The target is the bacterial nucleoid-associated protein SAMN00768000_1079.

Target sequence, whose residues appear below without a chain label: MGFNANNMQKMMKQVQKMQQDMARVQEELQHEMVEVETGGVVKAVFNGHGEIQSITIQPEAVDPSDVEMLQDLILAAVREGQKKSQELASSRLNDVTKGMNLPNIPGLM

Starting antibody Fv, with heavy and light chains each numbered sequentially: VH: QITLKESGPTLVKPTQTLTLTCTVSGFSLTDYRVHWIRQPPGKALEWLGVIGPGGSYIYNAAFMSRLTITKDNSKNQVVLTMNNMDPVDTATYYCARSSNSTYHFDYWGQGTLVTVSS VL: DIQMTQSPSSLSASVGDRVTITCKASQDVGDDLAWYQQKPGKAPKLLIYDADDLQTGVPDRFSGSGYGTDFTFTISSLQPEDIATYFCQQDGKLPLTFGQGTKLEIK

The predicted pose of the binder on its target:
Amino acid sequence: MGFNANNMQKMMKQVQKMQQDMARVQEELQHEMVEVETGGVVKAVFNGHGEIQSITIQPEAVDPSDVEMLQDLILAAVREGQKKSQELASSRLNDVTKGMNLPNIPGLM
Amino acid sequence: QITLKESGPTLVKPTQTLTLTCTVSGFSLTDYRVHWIRQPPGKALEWLGVIGPGGSYIYNAAFMSRLTITKDNSKNQVVLTMNNMDPVDTATYYCARSSNSTYHFDYWGQGTLVTVSS
Amino acid sequence: DIQMTQSPSSLSASVGDRVTITCKASQDVGDDLAWYQQKPGKAPKLLIYDADDLQTGVPDRFSGSGYGTDFTFTISSLQPEDIATYFCQQDGKLPLTFGQGTKLEIK
């Protein structure tokens, strides 16, 4: 297929649609939540932008004589939550680019 | 072959908690979003929220303080929990699916009428 | 929230007539608009998505057009089985919102 004005118009429409879909996905990820729980006693909620929204600690996890255990449970919940949030965002953005037949444009991703 | 079916109580008293279960068949909950939508008698449909393939969720802000959506992929079930029911919550409740990249609904359950009355 | 305003609220037509229903969004939704058919006591059935794409298995007498805020749904030749309520839904921005519907009757 040679270059021509119709191919340029198709490419520009596809890029514009992809940009609009990416912007929409970014806005949705602000309000899309993932939840993690460690040890049955620490729960954390993150949005799709990696921002922690809440943390809930059951009273039985709070032992003043073993602060190190509580710290480990919290770190595990935060790390897992950040990982799940990153996976969610990557999956959503990948679905946008898979649905498009884009030419190889530097800097698009 | 693709089906969704809502089940649960049809009568709930004010202040009680509603729990509805959507049982799906013919597709995997790891591949599709499932939404809850309700239709009050004689009124437009209202979108309540969605749970995605990985278990992430989005709730309509108007209901988020009393709404929980969960799922069990192995049981093919999506569960709606709605606290503090009021007579204005009387509606037909539907579950419906969409792809993970869209928000239009290609398959719907038949719906279940929930009446909130003393 | 994006309000969806649908007109007319009810419509009577004869078999074979061309039927047109409009839907207006309070904000630009691009082509992110769907049309549904709902018969009494039944779940909605998807007819059109992305403003003008026909869902699989839907007869081609149904069509849609529009972009941005103004959308049109058309039945090119009304059939007796098309008696239903028709409504639009925007899916460009959460929360998803729906038109009130147009009740279609046969004269």

All structures and outcomes here come from comparing computed models, not from measurement.

## Trial 1: light 91 and 94

Light p.Asp91Gly removes an aspartate that grazes Arg24, and light p.Leu94Val shortens a leucine resting against Glu28. The pair is predicted to strengthen binding and becomes the incumbent. Both new residues make only marginal contact, but heavy Asn100 and Ser101 gain backbone hydrogen bonds to Arg92 and Arg24, respectively. The benefit may therefore be indirect, through a better-seated CDR-H3.

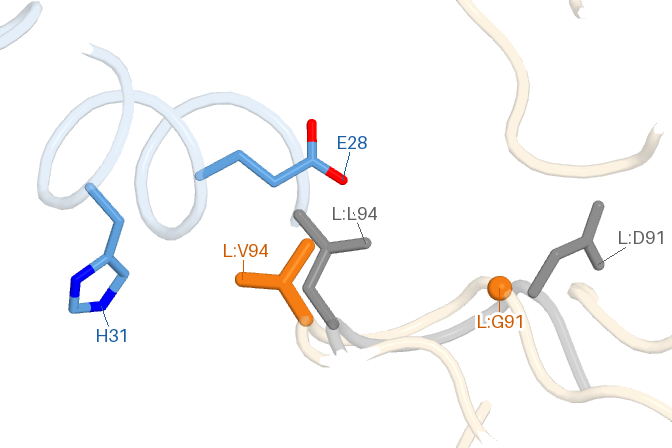
Light p.Leu94Val and p.Asp91Gly with Glu28 and His31; old side chains are gray, new ones orange and target residues blue. Each close-up shows one of several predicted models, with close polar atoms joined by dashes; the text counts only contacts that most of the models share.

## Trial 2: heavy 57, light 92

Heavy p.Tyr57Ile replaces a CDR-H2 tyrosine that lies against Met33 and pairs with its backbone; light p.Gly92Gln enlarges a glycine skimming Arg24. Predicted binding weakens greatly. The backbone bond survives and light Gln92 meets Arg24, but packing is lost at Met33, Lys17 and Gln20, plausibly explaining the decline.

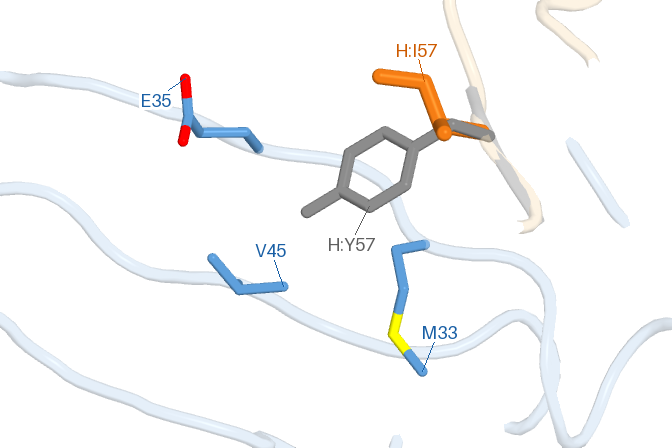
Heavy p.Tyr57Ile with Met33, Glu35 and Val45.

## Trial 3: heavy 57 and 103

Heavy p.Tyr57Lys removes the ring on Met33, while heavy p.Tyr103Phe alters a tyrosine that contacts Arg24 and hydrogen-bonds to Glu28. These edits are predicted to weaken binding. Lysine keeps only the backbone bond, and phenylalanine, lacking a hydroxyl, keeps only the Arg24 contact. Either loss could matter, as could reduced light-chain contact with Lys17.

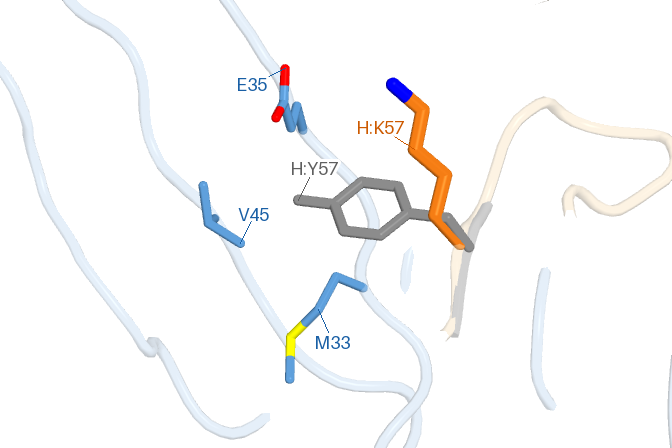
Heavy p.Tyr57Lys with Met33, Glu35 and Val45.

## Trial 4: light 32 and 50

Light p.Asp32Asn and p.Asp50Ile neutralize aspartates salt-bridged to Lys17; the former also bridges to Arg24 and sits near Asp21. Predicted binding is essentially unchanged, so the incumbent stays. Asparagine hydrogen-bonds to Arg24 and isoleucine leans on Lys17, which, with less repulsion from Asp21, may offset the lost bridges.

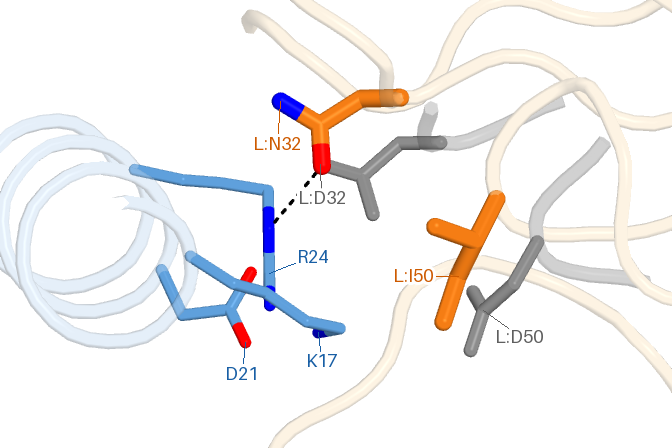
Light p.Asp32Asn and p.Asp50Ile with Lys17, Asp21 and Arg24.

## Trial 5: heavy 33, light 91

Heavy p.Arg33Lys exchanges a cation near Arg92, and light p.Gly91Tyr adds bulk at the fringe of Arg24. The combination is predicted to weaken binding. Lysine remains close to Arg92, and tyrosine only brushes Arg24 and Glu28. These contacts do not explain the decline.

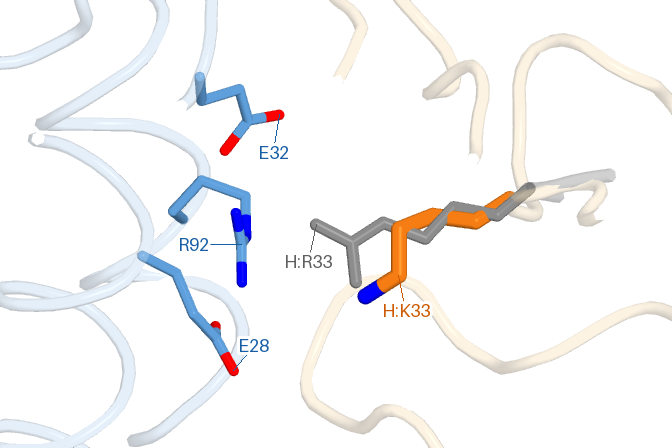
Heavy p.Arg33Lys with Glu28, Glu32 and Arg92.

## Trial 6: heavy 57, light 31

Heavy p.Tyr57Asn replaces the ring against Met33, and light p.Asp31Asn neutralizes a salt-bridge partner of Lys17. Binding is predicted to weaken. Heavy Asn57 retains the backbone pairing without the packing, while light Asn31 holds Lys17 through a hydrogen bond. The recurring loss of Met33 packing is a likely contributor.

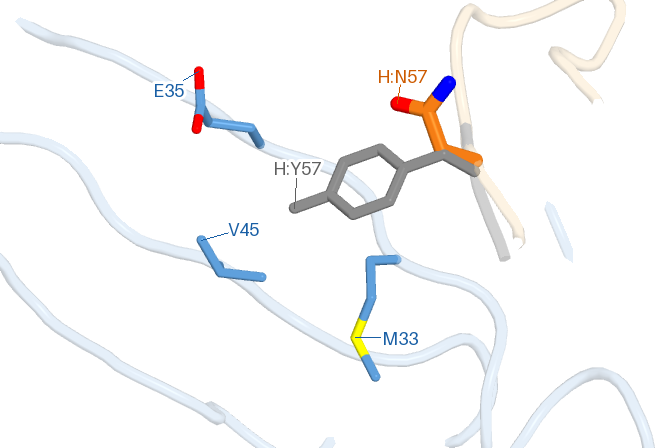
Heavy p.Tyr57Asn with Met33, Glu35 and Val45.

## Trial 7: light 32 and 91

Light p.Asp32Pro removes the carboxylate bridging Lys17 and Arg24, and light p.Gly91Gln replaces the glycine bordering Arg24. Predicted binding holds level, and neither edit is kept. Proline rests against Arg24 while glutamine remains peripheral. Relief from the nearby charge of Asp21 may again compensate for the missing bridges.

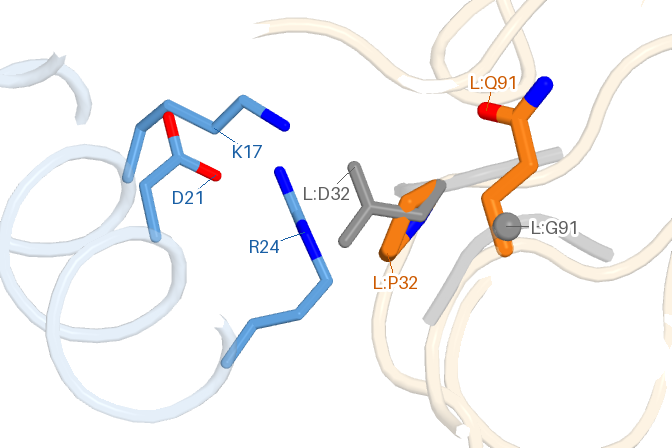
Light p.Asp32Pro and p.Gly91Gln with Lys17, Asp21 and Arg24.

## Trial 8: heavy 33 and 103

Heavy p.Arg33Glu reverses the charge near Arg92, and heavy p.Tyr103Asn shrinks the residue contacting Arg24 and Glu28. Together they are predicted to strengthen binding, and both enter the incumbent. Asparagine preserves the Glu28 hydrogen bond that phenylalanine could not, suggesting that a polar group matters more than a ring. Glutamate trades repulsion from Arg92 for repulsion from Glu32, so the source of the gain is unclear.

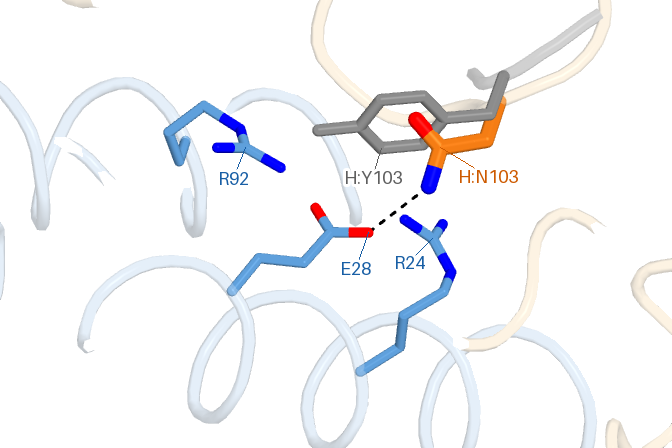
Heavy p.Tyr103Asn with Arg24, Glu28 and Arg92.

## Trial 9: light 31 and 94

Light p.Asp31Trp replaces a CDR-L1 aspartate paired with Lys17, and light p.Val94Leu restores leucine where valine scarcely reaches His31. This variant is predicted to strengthen binding and becomes the incumbent. Tryptophan lies across Lys13 and Lys17, hydrogen-bonds to Gln16 and makes a backbone hydrogen bond with Gln20; leucine regains Glu28. Light Asp50 and Asp53 also engage Lys13, and light Tyr67 bonds to Gln16. The broad indole probably suits the lysines' aliphatic stems, although its effect is not isolated.

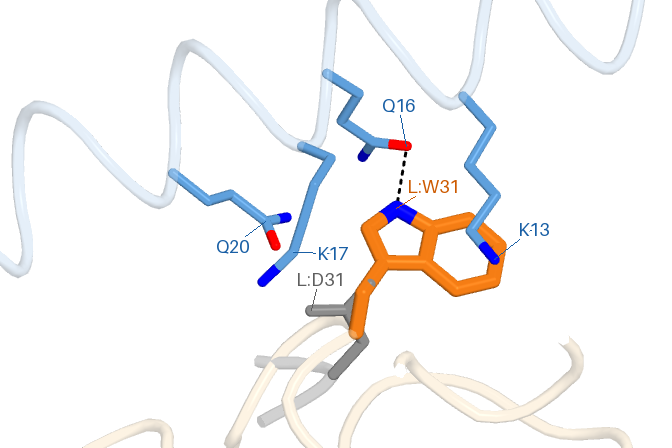
Light p.Asp31Trp with Lys13, Gln16, Lys17 and Gln20.

## Trial 10: heavy 58, light 50

Heavy p.Ile58Leu reshapes a contact with Glu32, while light p.Asp50Ile replaces an aspartate bonded to Lys13 and salt-bridged to Lys17. With no appreciable change in predicted binding, the incumbent stands. Leucine additionally reaches His31, and isoleucine lies against both lysines, apparently substituting nonpolar contact for charge pairing.

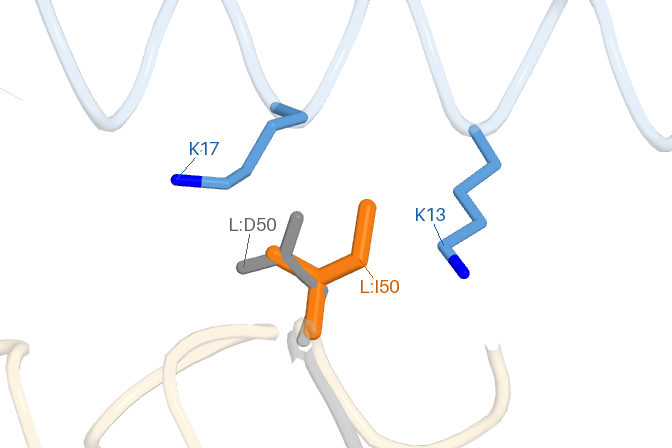
Light p.Asp50Ile with Lys13 and Lys17.

## Trial 11: heavy 33 and 57

Heavy p.Glu33Val removes the charge near Glu32, and heavy p.Tyr57Asn replaces a tyrosine that now engages Glu35 as well as Met33. The edits are predicted to weaken binding. Valine makes no persistent contact, and asparagine keeps only the backbone bond. Losing the ring's packing and its hydrogen bond to Glu35 seems the likelier cause.

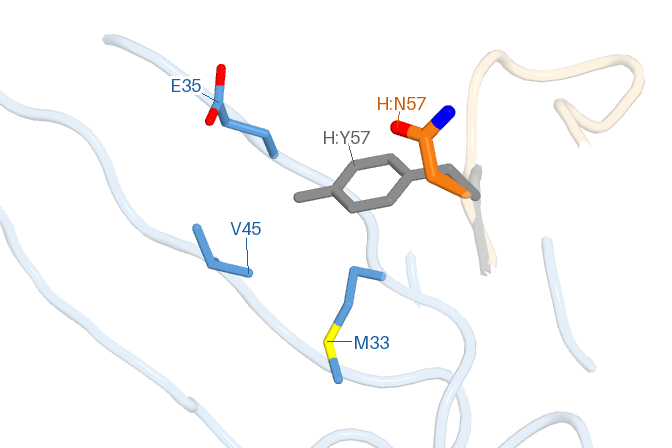
Heavy p.Tyr57Asn with Met33, Glu35 and Val45.

## Trial 12: heavy 101, light 30

Heavy p.Ser101Gln lengthens a serine bonded to Arg24 and Asp95, and light p.Gly30Tyr replaces a glycine grazing Gln20. Predicted binding hardly moves, and neither is retained. Tyrosine settles against Gln20, while glutamine still touches Asp95 and Val96 but forfeits the hydrogen bonding to Asp95. Gain and loss may cancel.

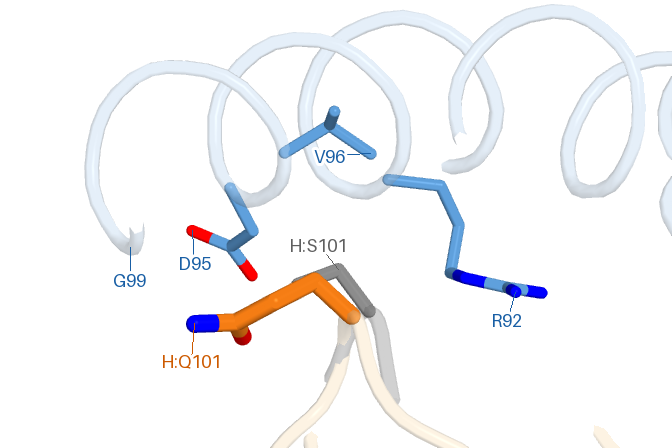
Heavy p.Ser101Gln with Arg92, Asp95 and Val96.

## Trial 13: heavy 99, light 94

Heavy p.Ser99Gly trims a serine at the edge of Asp95, and light p.Leu94Val shortens the leucine on Glu28. The predicted effect is neutral, leaving the incumbent in place. Glycine has no lasting contact and valine still reaches Glu28, suggesting that either aliphatic residue serves there.

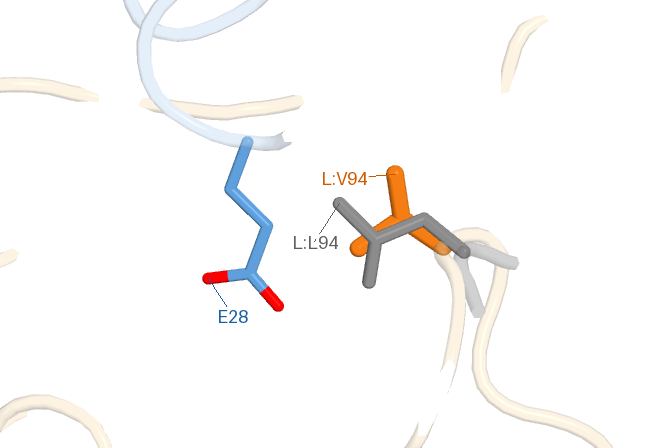
Light p.Leu94Val with Glu28.

## Trial 14: heavy 33, light 91

Heavy p.Glu33Arg reverses the charge near Glu32, and light p.Gly91Tyr enlarges the glycine bordering Arg24. Binding is predicted to stay similar, so neither advances. Arginine again neighbors Arg92, and tyrosine only skims Lys17 and Arg24. This tolerance hints that charge reversal alone does not account for trial 8.

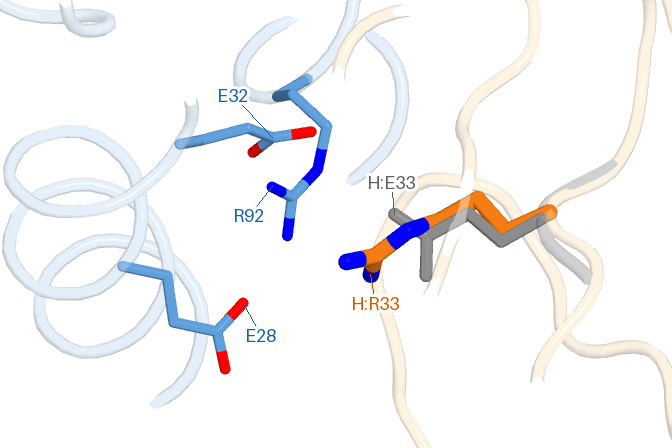
Heavy p.Glu33Arg with Glu28, Glu32 and Arg92.

## Trial 15: heavy 100, light 53

Heavy p.Asn100Tyr replaces an asparagine contacting Ser91, Arg92 and Asp95, and light p.Asp53Glu extends a carboxylate paired with Lys13. The variant matches the incumbent in predicted binding and is set aside. Both new residues keep the same partners, which probably explains the parity.

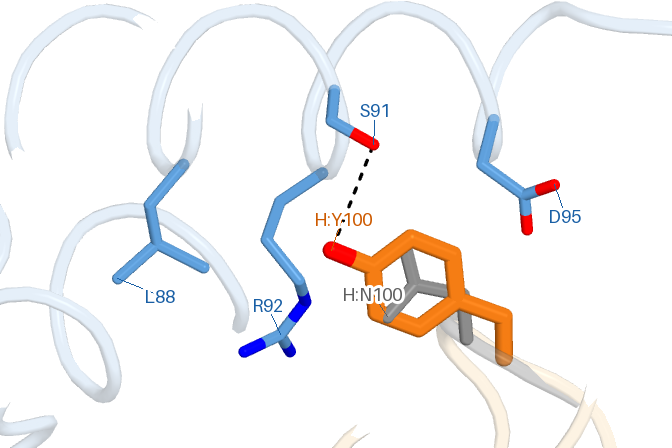
Heavy p.Asn100Tyr with Leu88, Ser91, Arg92 and Asp95.

## Trial 16: heavy 100 and 101

Heavy p.Asn100Tyr and p.Ser101Gln jointly enlarge the CDR-H3 residues facing Ser91, Arg92, Asp95 and Val96. Little change in binding is predicted, and the incumbent remains. Hydrogen bonds to this helix disappear while packing and the backbone bond to Arg24 persist, so the lost bonds appear replaceable.

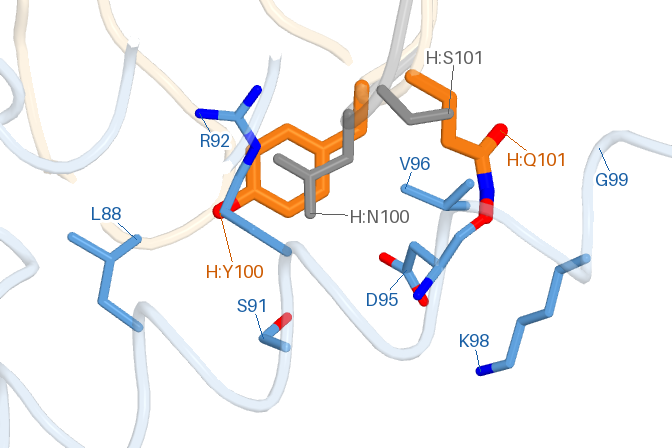
Heavy p.Asn100Tyr and p.Ser101Gln with Ser91, Arg92, Asp95 and Val96.

## Trial 17: heavy 33, light 50

Heavy p.Glu33Tyr replaces the acid near Glu32, and light p.Asp50Tyr replaces one engaging Lys13 and Lys17. Predicted binding is about the same, and neither is adopted. Heavy Tyr33 hydrogen-bonds to Glu32 and Arg92; light Tyr50 bonds to Asp21 and touches Lys17 and Met100. Lys17 switches its salt bridges to light Asp52 and Asp53, and heavy Ser101 loses its bonds to Asp95, so the new contacts may merely replace old ones.

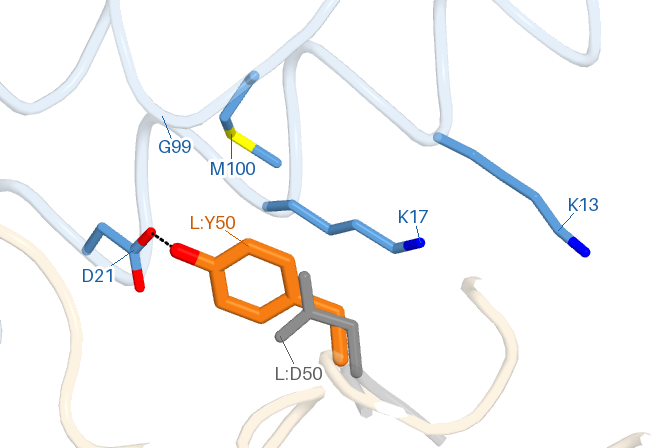
Light p.Asp50Tyr with Lys13, Lys17, Asp21 and Met100.

## Trial 18: heavy 99, light 91

Heavy p.Ser99Ala and light p.Gly91Glu alter residues in glancing contact with Asp95 and Arg24, respectively. They leave predicted binding much as it is and are not kept. Alanine makes no stable contact and glutamate forms no bridge to Arg24, consistent with both positions being peripheral.

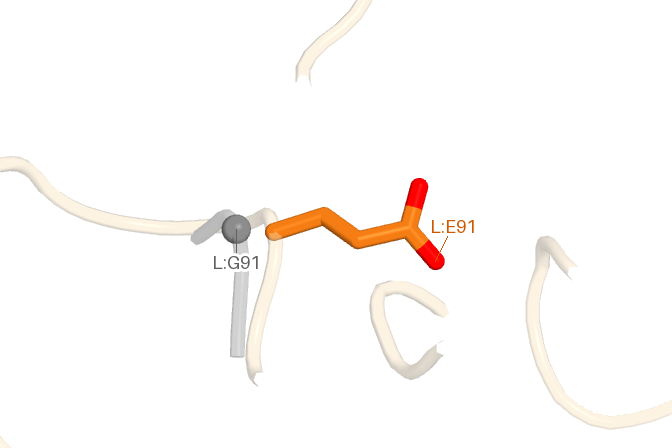
Light p.Gly91Glu, with no target residue close enough to be drawn.

## What the predictions favor

The best design is the incumbent from trial 9, which is predicted to bind much more strongly than the start and has a confidently modelled interface. It carries heavy p.Arg33Glu and p.Tyr103Asn with light p.Asp31Trp and p.Asp91Gly; light Leu94 is back as it began.

Final sequence: VH: QITLKESGPTLVKPTQTLTLTCTVSGFSLTDYEVHWIRQPPGKALEWLGVIGPGGSYIYNAAFMSRLTITKDNSKNQVVLTMNNMDPVDTATYYCARSSNSTNHFDYWGQGTLVTVSS VL: DIQMTQSPSSLSASVGDRVTITCKASQDVGWDLAWYQQKPGKAPKLLIYDADDLQTGVPDRFSGSGYGTDFTFTISSLQPEDIATYFCQQGGKLPLTFGQGTKLEIK

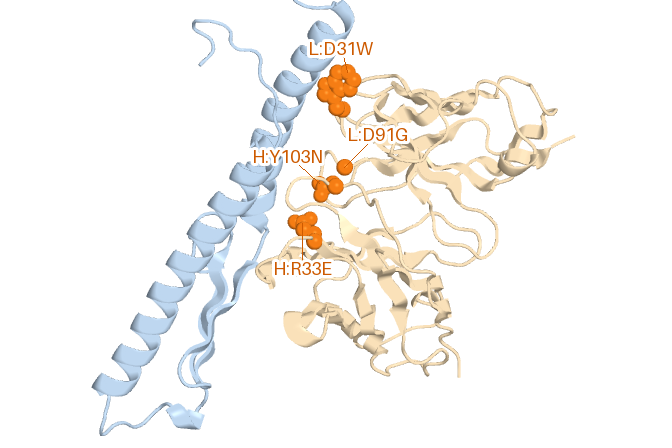
The final complex, with the target pale blue, the binder pale orange and side chains differing from the start as orange spheres.

Because every trial pairs its edits, preferences at single positions are inferences. On the heavy chain, the predictions most consistently favor Tyr57, which covers Met33 and Glu35 on a target strand. They also favor a hydrogen-bond donor for Glu28 at heavy 103, where asparagine suffices. Heavy 100 and 101 lie along the helix bearing Arg92 and Asp95 and accept larger side chains that preserve this packing.

On the light chain, the predictions favor tryptophan at 31 across Lys13 and Lys17, with acidic CDR-L2 neighbors for Lys13, and leucine or valine at 94 against Glu28. Light 32 and 50 can trade salt bridges for packing, while light 91 and heavy 33 show no simple preference.

The changes to avoid are replacing heavy Tyr57 with a nonaromatic residue and, less certainly, removing the polar group at heavy 103 or combining heavy Lys33 with light Tyr91.